Sequence Edits in a Helical Minibinder Against a Polyketide Cyclase/Dehydrase Family Protein

The target was a protein from Halomonas aquamarina annotated as polyketide cyclase / dehydrase and lipid transport; the sequence used may be one domain of it.

Target sequence: MNVTRSPNNTRWYLHHRSPQRFNPLQQLSFSEQEGKWRAEGTEPLFLLEGQLPLPGWNMLEVASEQDVTGVVASLTLESVHRSVTVDLPLRVGKVTKRLVYVPFGVKRLTYSPMSVEGTFSLQHFRFVWLTPTFAHNRLLQRLANMHEHYRDLPLPEVMQSLKQQAASSQARPEVAADCA

The binder was a minibinder of 66 residues, with two helices at the interface.

Starting design: MSEEEREERREEIKRLIKSLKEILRTLIMFLNNAKAFGDEEFIKFLKQQIKEVIEYIEELKEMLKQ

This is the structural model for those sequences.
């Protein structure tokens, strides 16, 4: 990195980051003939090498072709204060997306592609940095989608409906100031 | 790290705290509605998310003390 660049100029407009290398730490082997990885136990683990994701909100995107359905992968972010593990239920033929908060001081990323034996091919893996406003809207959309009542409403209407519904149901939402 | 870089990092931490507080308020609104509907699975999910966000906020506040 060029030490003459100031923090105000450039470093936060980089949009996405992917690991440059998936280094097998345990219970993993690569078959060059098949062009696939093999998980050889219940605790396969990669060390992710290369650029770390930017601090703050990120969308983690993962796509993997696997011989086993119902696979839950996991990502562990190790920082100065703690390790955080994010579960990723992988969907066959689709990109799995997960909103992830990346703390300052992340030093190490490890990735477990599955918790059973099997073969897989990793197709896509990246972090897309999100502005706080975008991340908030994405969270709101996901929460609304989890509830049939709000699934098809625009976000402003979801917020208004949440306020109206609480007033009519005997319970009032707690005021945000009580949480600040 | 230079003093300028230290101040920029502090301002970024403050912005993240503000963002996390806004998200926390939204999660609480959803939790209150989930309680009113009696949706036990959603309540459990929201309580866990709220706990994690509070922990992230406290971590950032601790970093500001340095």
């Amino acid at each position: 990195m060029n030490v003459t660049r100031s923090p105000n100029n450039t470093r936060w407009y980089l949009h996405h980051r992917s690991p440059q290398r998936f280094n097998p730490l345990q219970q993993l082997s690569f078959s060059e003939q098949e062009g696939k990885w093999r998980a050889e136990g219940t605790e396969p683990l990669f060390l992710l090498e290369g650029q770390l994701p930017l601090p703050g909100w990120n969308m983690l995107e993962v796509a993997s072709e696997q011989d086993v359905t119902g696979v839950v992968a996991s990502l562990t972010l190790e920082s100065v204060h703690r390790s955080v593990t994010v579960d990723l239920p992988l969907r066959v033929g689709k990109v799995t997306k997960r909103l992830v908060y990346v703390p300052f001081g992340v030093k190490r990323l490890t990735y477990s592609p599955m918790s059973v034996e099997g073969t897989f091919s990793l197709q896509h893996f990246r972090f897309v940095w999100l502005t706080p406003t975008f991340a908030h809207n994405r969270l709101l959309q996901r929460l609304a989608n989890m509830h049939e009542h709000y699934r098809d409403l625009p976000l402003p209407e979801v917020m208004q409906s949440l306020k109206q519904q609480a007033a009519s149901s005997q319970a009032r939402p707690e005021v945000a100031a009580d949480c600040a | 790290m230079s003093e300028e870089e230290r101040e920029e990092r502090r301002e970024e931490i403050k912005r993240l705290i503000k963002s996390l507080k806004e998200i926390l308020r939204t999660l609480i609104m959803f939790l209150n509605n989930a309680k009113a509907f009696g949706d036990e699975e959603f309540i459990k999910f929201l309580k866990q998310q709220i706990k994690e966000v509070i922990e992230y906020i406290e971590e950032l506040k601790e970093m500001l003390k340095q």

Every structure and every outcome described here was computed, and none was measured. The site on the target combined a greasy helical surface (Leu139, Leu140, Leu143, Ala144, Met146, Met159 and Leu162) with a more polar, aromatic region around Trp57, His81, Arg82, Tyr101 and Phe104. In the starting model, helix 1 of the binder ran across both. Its Arg9, Glu12, Ile13 and Leu16 lay against the target's Phe104, Ile23 reached Trp57, His136 and Leu139, and Phe30 sat among Leu140, Leu143, Ala144, Tyr150 and Leu162. Helix 2 contributed Phe42 and Phe45 near Met146, Glu55 and Glu59 in salt bridges with Arg82, and Leu60 and Met63 against Phe104. Edits were tried on the best design so far, called the template, and were carried forward only when predicted binding improved.

The first variant carried E12M/N33F, both edits in helix 1. Predicted binding was improved, and the variant became the template. Glu12 had lain against the target's Phe104; Met12 kept that contact and added Trp129. Asn33 had hydrogen-bonded to Tyr150 and touched Leu162 and Gln165, whereas Phe33 packed against His147, His149 and Tyr150. A likely reason is that larger nonpolar side chains suited these aromatic neighbours better, though the two edits were not separated.

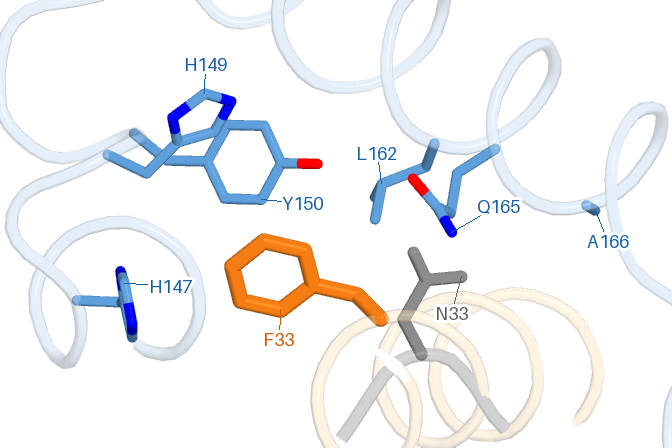
Close-up of N33F, with the old side chain in gray, the new one in orange and the target's His147, His149, Tyr150, Leu162, Gln165 and Ala166 in blue. Only one of the repeated predictions is pictured each time, with dashes for its possible hydrogen bonds; the text follows the consensus of the predictions, so the two can differ.

The next variant, S19T/F33N, changed two positions in helix 1 and returned residue 33 to asparagine. Predicted binding was greatly reduced, and the template was kept. In the template, Ser19 touched the target's Pro132 and Phe33 held its three aromatic neighbours. The model gave no dependable placement for the variant, so its new contacts could not be read. Loss of the Phe33 ring may have contributed, but the threonine edit came with it.

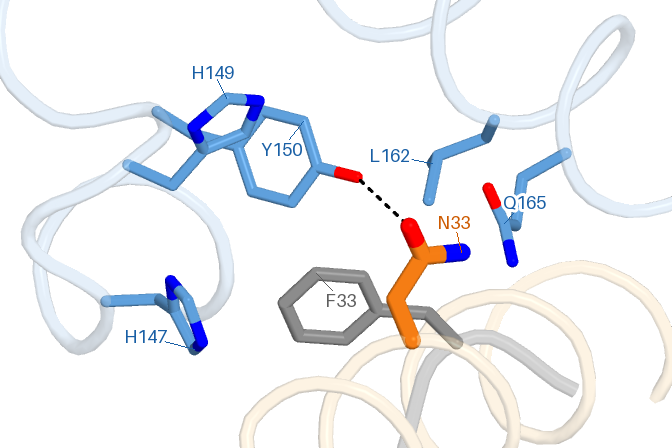
Close-up of F33N, with the target's His147, His149, Tyr150, Leu162 and Gln165.

I23F altered the middle of helix 1. Predicted binding was greatly reduced, so isoleucine stayed. Ile23 had packed against the target's Trp57, His136 and Leu139, and no reliable pose was found with phenylalanine in its place. The larger ring was perhaps too bulky for this part of the interface.

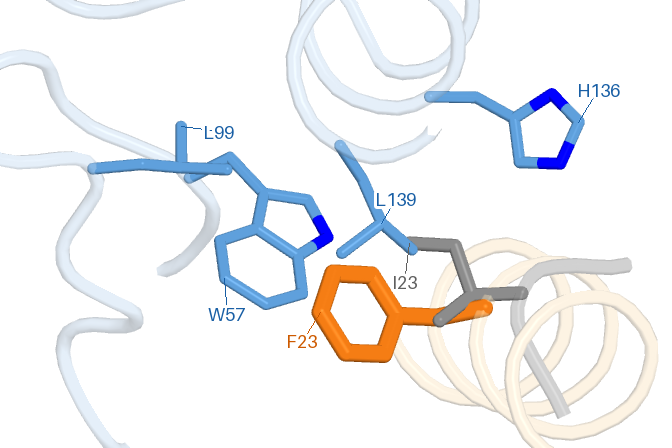
Close-up of I23F, with the target's Trp57, Leu99, His136 and Leu139.

S19A removed only the hydroxyl group of Ser19 in helix 1. Predicted binding was reduced, and the edit was dropped. Alanine still touched the target's Pro132, just as serine had, so the contacts did not explain the result.

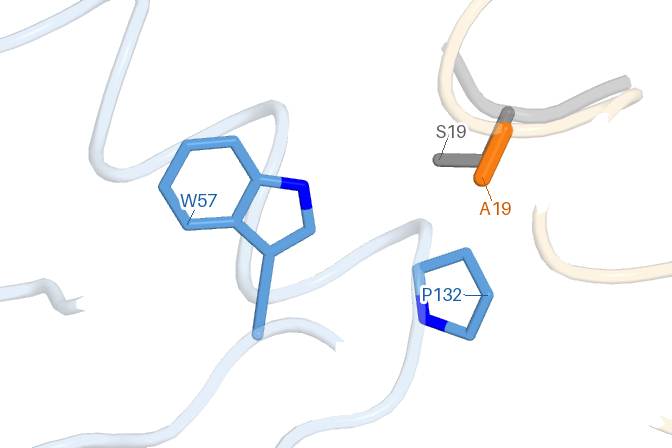
Close-up of S19A, with the target's Trp57 and Pro132.

S19D/K61L paired another edit at residue 19 with one in helix 2. Predicted binding was greatly reduced, and the template did not change. Ser19 had rested on Pro132, while Lys61 had made only marginal contact with the target's Ala180. The variant's pose was too uncertain to show new contacts. A charged aspartate beside a nonpolar proline may have been unfavourable, but the leucine edit could equally have played a part.

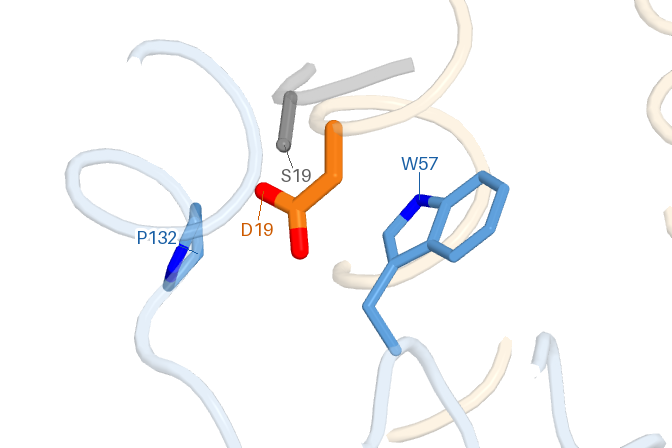
Close-up of S19D, with the target's Trp57 and Pro132.

E22G/F30Y changed two more helix 1 positions. This variant, too, had greatly reduced predicted binding and was set aside. Glu22 had only grazed the target's His136, but Phe30 was buried among Leu140, Leu143, Ala144, Tyr150 and Leu162. No trustworthy pose emerged. Tyrosine would bring a polar hydroxyl into largely nonpolar surroundings, and glycine tends to loosen a helix; either could have mattered, and the variant did not distinguish them.

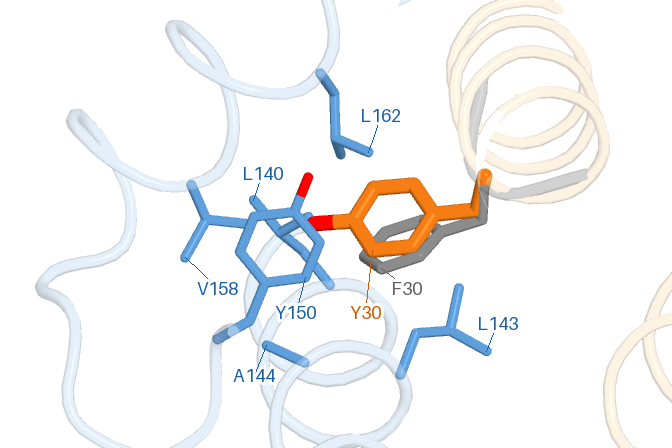
Close-up of F30Y, the variant laid onto the earlier design's pose, with the target's Leu140, Leu143, Ala144, Tyr150, Val158 and Leu162.

L60F placed an aromatic ring in helix 2, where leucine packed against the target's Phe104. Predicted binding was greatly reduced, and Leu60 remained. The binder no longer had a well-defined placement in the model. The added bulk may have been poorly tolerated, since the leucine it replaced was already in contact with the target.

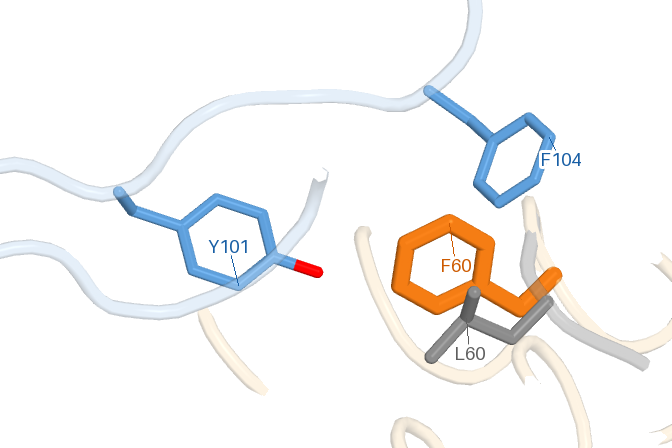
Close-up of L60F, with the target's Tyr101 and Phe104.

L31I exchanged one nonpolar side chain in helix 1 for another of the same size. Predicted binding was greatly reduced, and the template was retained. Neither Leu31 nor Ile31 had a lasting contact with the target, so the interface offered no explanation.

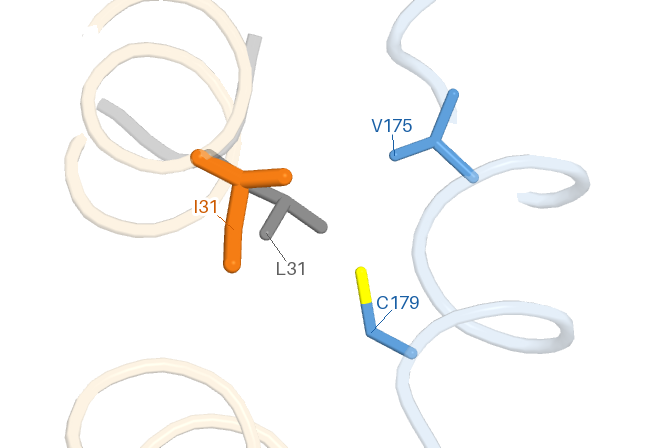
Close-up of L31I, with the target's Val175 and Cys179.

L16K put a positive charge in helix 1 where leucine had lain near the target's Gly56 and Phe104. Predicted binding was greatly reduced, and the edit was not kept. The lysine variant had no pose firm enough to interpret. A probable cause is the cost of placing a charged side chain where a nonpolar one had met an aromatic ring.

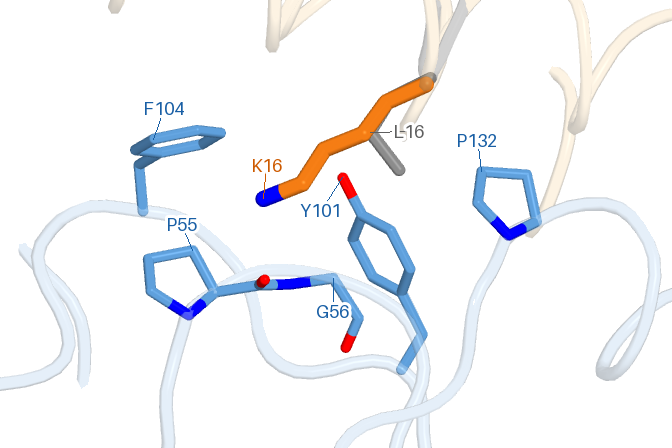
Close-up of L16K, the variant laid onto the earlier design's pose, with the target's Pro55, Gly56, Tyr101, Phe104 and Pro132.

L60N returned to helix 2 and replaced the same leucine with a smaller, polar residue. Predicted binding was improved, and Asn60 entered the template. Leu60 had packed against Phe104; Asn60 instead hydrogen-bonded to the target's Tyr101. That polar partner probably accounts for the gain, as this was the only edit.

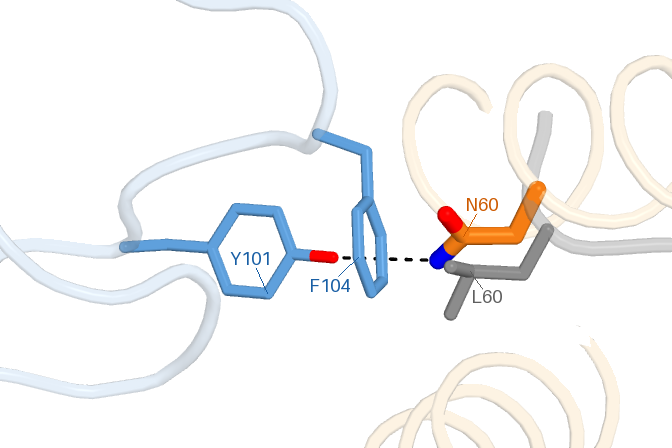
Close-up of L60N, with the target's Tyr101 and Phe104.

Y56M replaced an aromatic residue of helix 2 with a flexible nonpolar one. Predicted binding was reduced, and Tyr56 was kept. Tyr56 had packed against the target's Tyr101; Met56 held that contact and also reached Trp57, while the binder's Met12 gained contacts with the target's Trp12 and Trp129. Against this, Glu55 lost its salt bridge with Arg82 and Glu59 its contact with His81. The lost charge pairing may have outweighed the new nonpolar contacts.

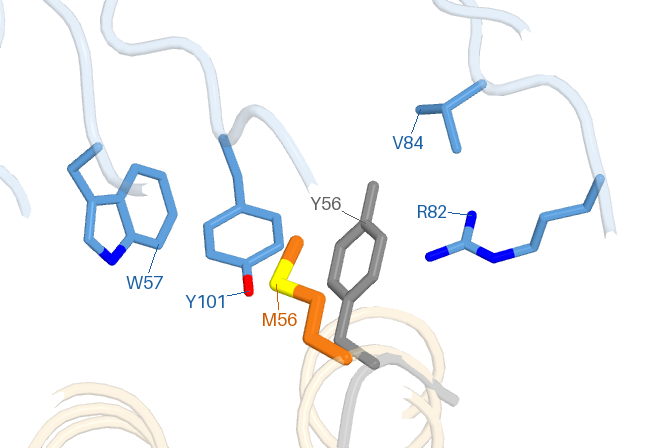
Close-up of Y56M, with the target's Trp57, Arg82, Val84 and Tyr101.

E59R/N60Y changed neighbouring residues in helix 2. Predicted binding was reduced, and neither edit was carried forward. Glu59 had touched His81 and formed a salt bridge with the target's Arg82; Arg59 lay against Arg82 with a like charge. Tyr60 kept the hydrogen bond to Tyr101, added one to the backbone of Phe104 and packed on its ring, and the binder's Tyr56 gained Pro103. Repulsion between the two arginines is a plausible reason for the drop, although the edits were not tested apart.

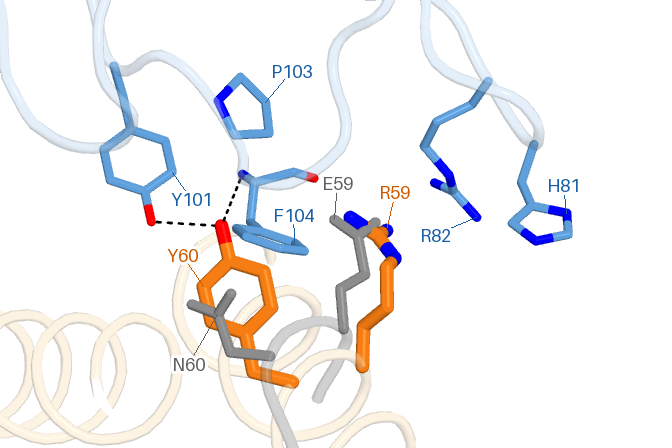
Close-up of N60Y and E59R, with the target's His81, Arg82, Tyr101, Pro103 and Phe104.

L16H revisited the helix 1 position near Phe104. Predicted binding was essentially unchanged, so the template kept its leucine. Leu16 had made light contact with the target's Gly56, Tyr101 and Phe104. His16 packed against Pro55 and Phe104 and hydrogen-bonded to Tyr101, with small gains at Leu27, Phe42 and Glu55 of the binder. The extra contacts brought no clear predicted benefit; the polar bond may simply have offset the loss of a greasier side chain.

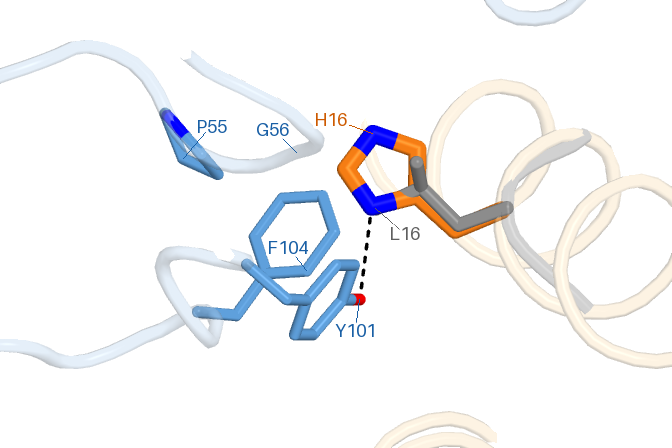
Close-up of L16H, with the target's Pro55, Gly56, Tyr101 and Phe104.

L20N/Y56L combined an edit in each helix. Predicted binding was greatly reduced, and both original residues stayed. Leu20 had packed on the target's Trp57 and Tyr101, whereas Asn20 kept only a hydrogen bond to Trp57. Leu56 touched Trp57 and Tyr101, and Met12 regained Trp129. Fewer nonpolar contacts at residue 20 and a lost aromatic ring at residue 56 may both have weighed on the prediction, in unknown shares.

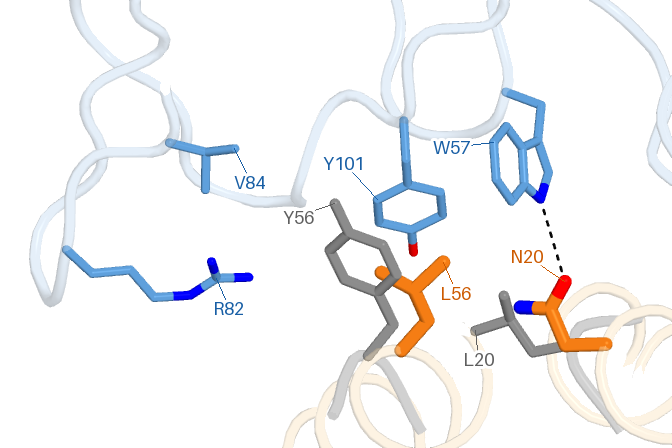
Close-up of Y56L and L20N, with the target's Trp57, Arg82, Val84 and Tyr101.

M29V/F33Y altered two contact residues of helix 1. Predicted binding was greatly reduced, and the template was unaffected. Met29 had reached the target's Leu162 and Lys163, but the shorter Val29 touched only Leu162. Phe33 had packed on His147, His149 and Tyr150, and Tyr33 kept only Tyr150. The whole binder also shifted on the target, so the result could not be assigned to either edit.

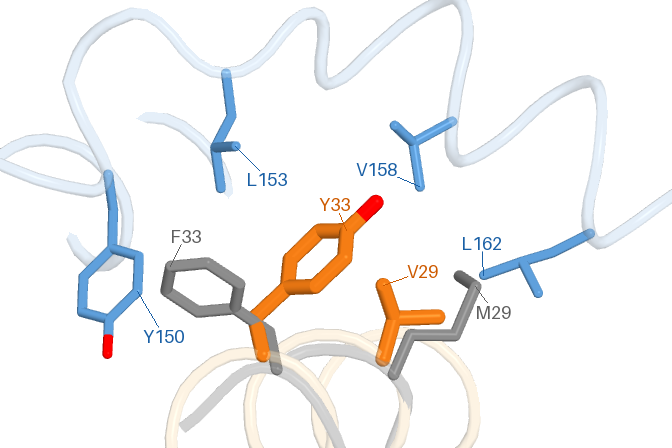
Close-up of F33Y and M29V, the old binder laid onto the new pose, with the target's Tyr150, Leu153, Val158 and Leu162.

M63N put asparagine near the end of helix 2. Predicted binding was improved, and the edit joined the template. Met63 had packed on the target's His81 and Phe104; Asn63 kept Phe104 and hydrogen-bonded to His81. Nearby, the backbone of Glu59 also hydrogen-bonded to His81, Glu62 packed on the same histidine, and Glu55 packed on Arg82. A polar side chain probably suited His81 better than methionine did.

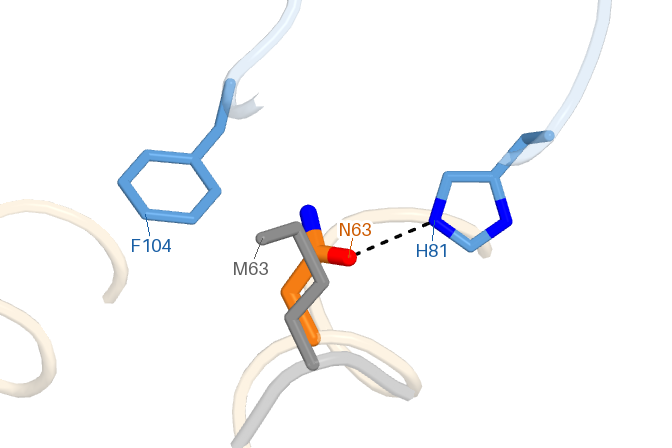
Close-up of M63N, with the target's His81 and Phe104.

T26K/L46V joined a charged edit in helix 1 to a trimmed side chain in helix 2. Predicted binding was greatly reduced, and neither edit was adopted. Thr26 had hydrogen-bonded to the target's His136; Lys26 lay instead against Leu140 and Met159. Residue 46 grazed Leu143 before and after. Elsewhere, Ile23 lost Trp57, Leu16 lost Pro55 and Tyr56 lost Val84, while Ile23, Phe45 and Glu59 picked up other contacts. Loss of the His136 bond was a likely factor.

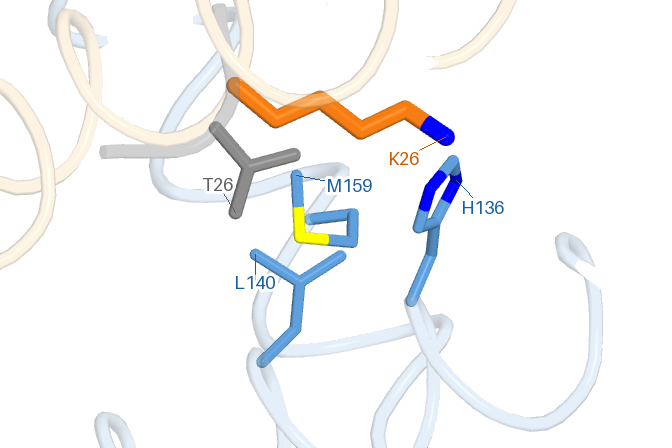
Close-up of T26K, with the target's His136, Leu140 and Met159.

T26K was then modelled alone. Predicted binding was again greatly reduced, and Thr26 remained. The lysine edit was therefore enough by itself for a large predicted loss, without any change at residue 46. This time no settled pose was obtained, but the outcome was consistent with a need for the small polar threonine beside His136.

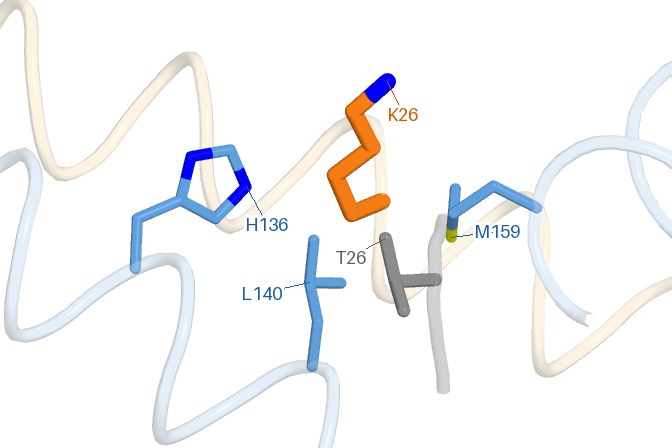
Close-up of T26K as a single edit, with the target's His136, Leu140 and Met159.

The best design was thus the template containing E12M, N33F, L60N and M63N, and its predicted binding was far better than that of the starting design.

Final design: MSEEEREERREMIKRLIKSLKEILRTLIMFLNFAKAFGDEEFIKFLKQQIKEVIEYIEENKENLKQ

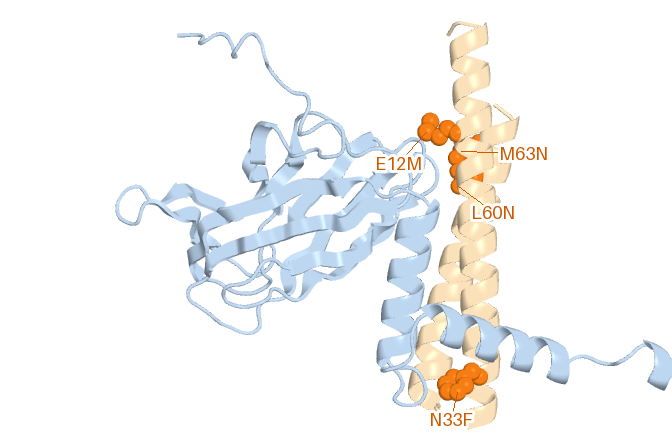
The whole final complex, with the target in pale blue, the binder in pale orange and the side chains that differ from the start as orange spheres.

Taken together, the predictions favored a binder that matched two kinds of surface. Along helix 1, they favored nonpolar side chains facing the target's greasy helices and aromatic residues: isoleucine rather than phenylalanine at 23, and, less certainly because edits were paired, leucine at 20, methionine at 29 and phenylalanine at 30 and 33. Residue 16 accepted leucine or histidine but not lysine. Threonine at 26, bonded to His136, was favored over lysine, and serine at 19 over alanine, with threonine and aspartate there tested only in pairs.

Along helix 2, the predictions favored small polar side chains at the rim: asparagine at 60, near Tyr101, and at 63, near His81. Phenylalanine at 60 fared badly, and tyrosine there, tested only beside E59R, did not help. Tyr56 was favored over methionine, and the acidic residues 55 and 59 suited Arg82, so a positive charge facing that arginine is best avoided. Residue 31 also called for caution, since even a mild change there, away from the target, carried a large predicted cost.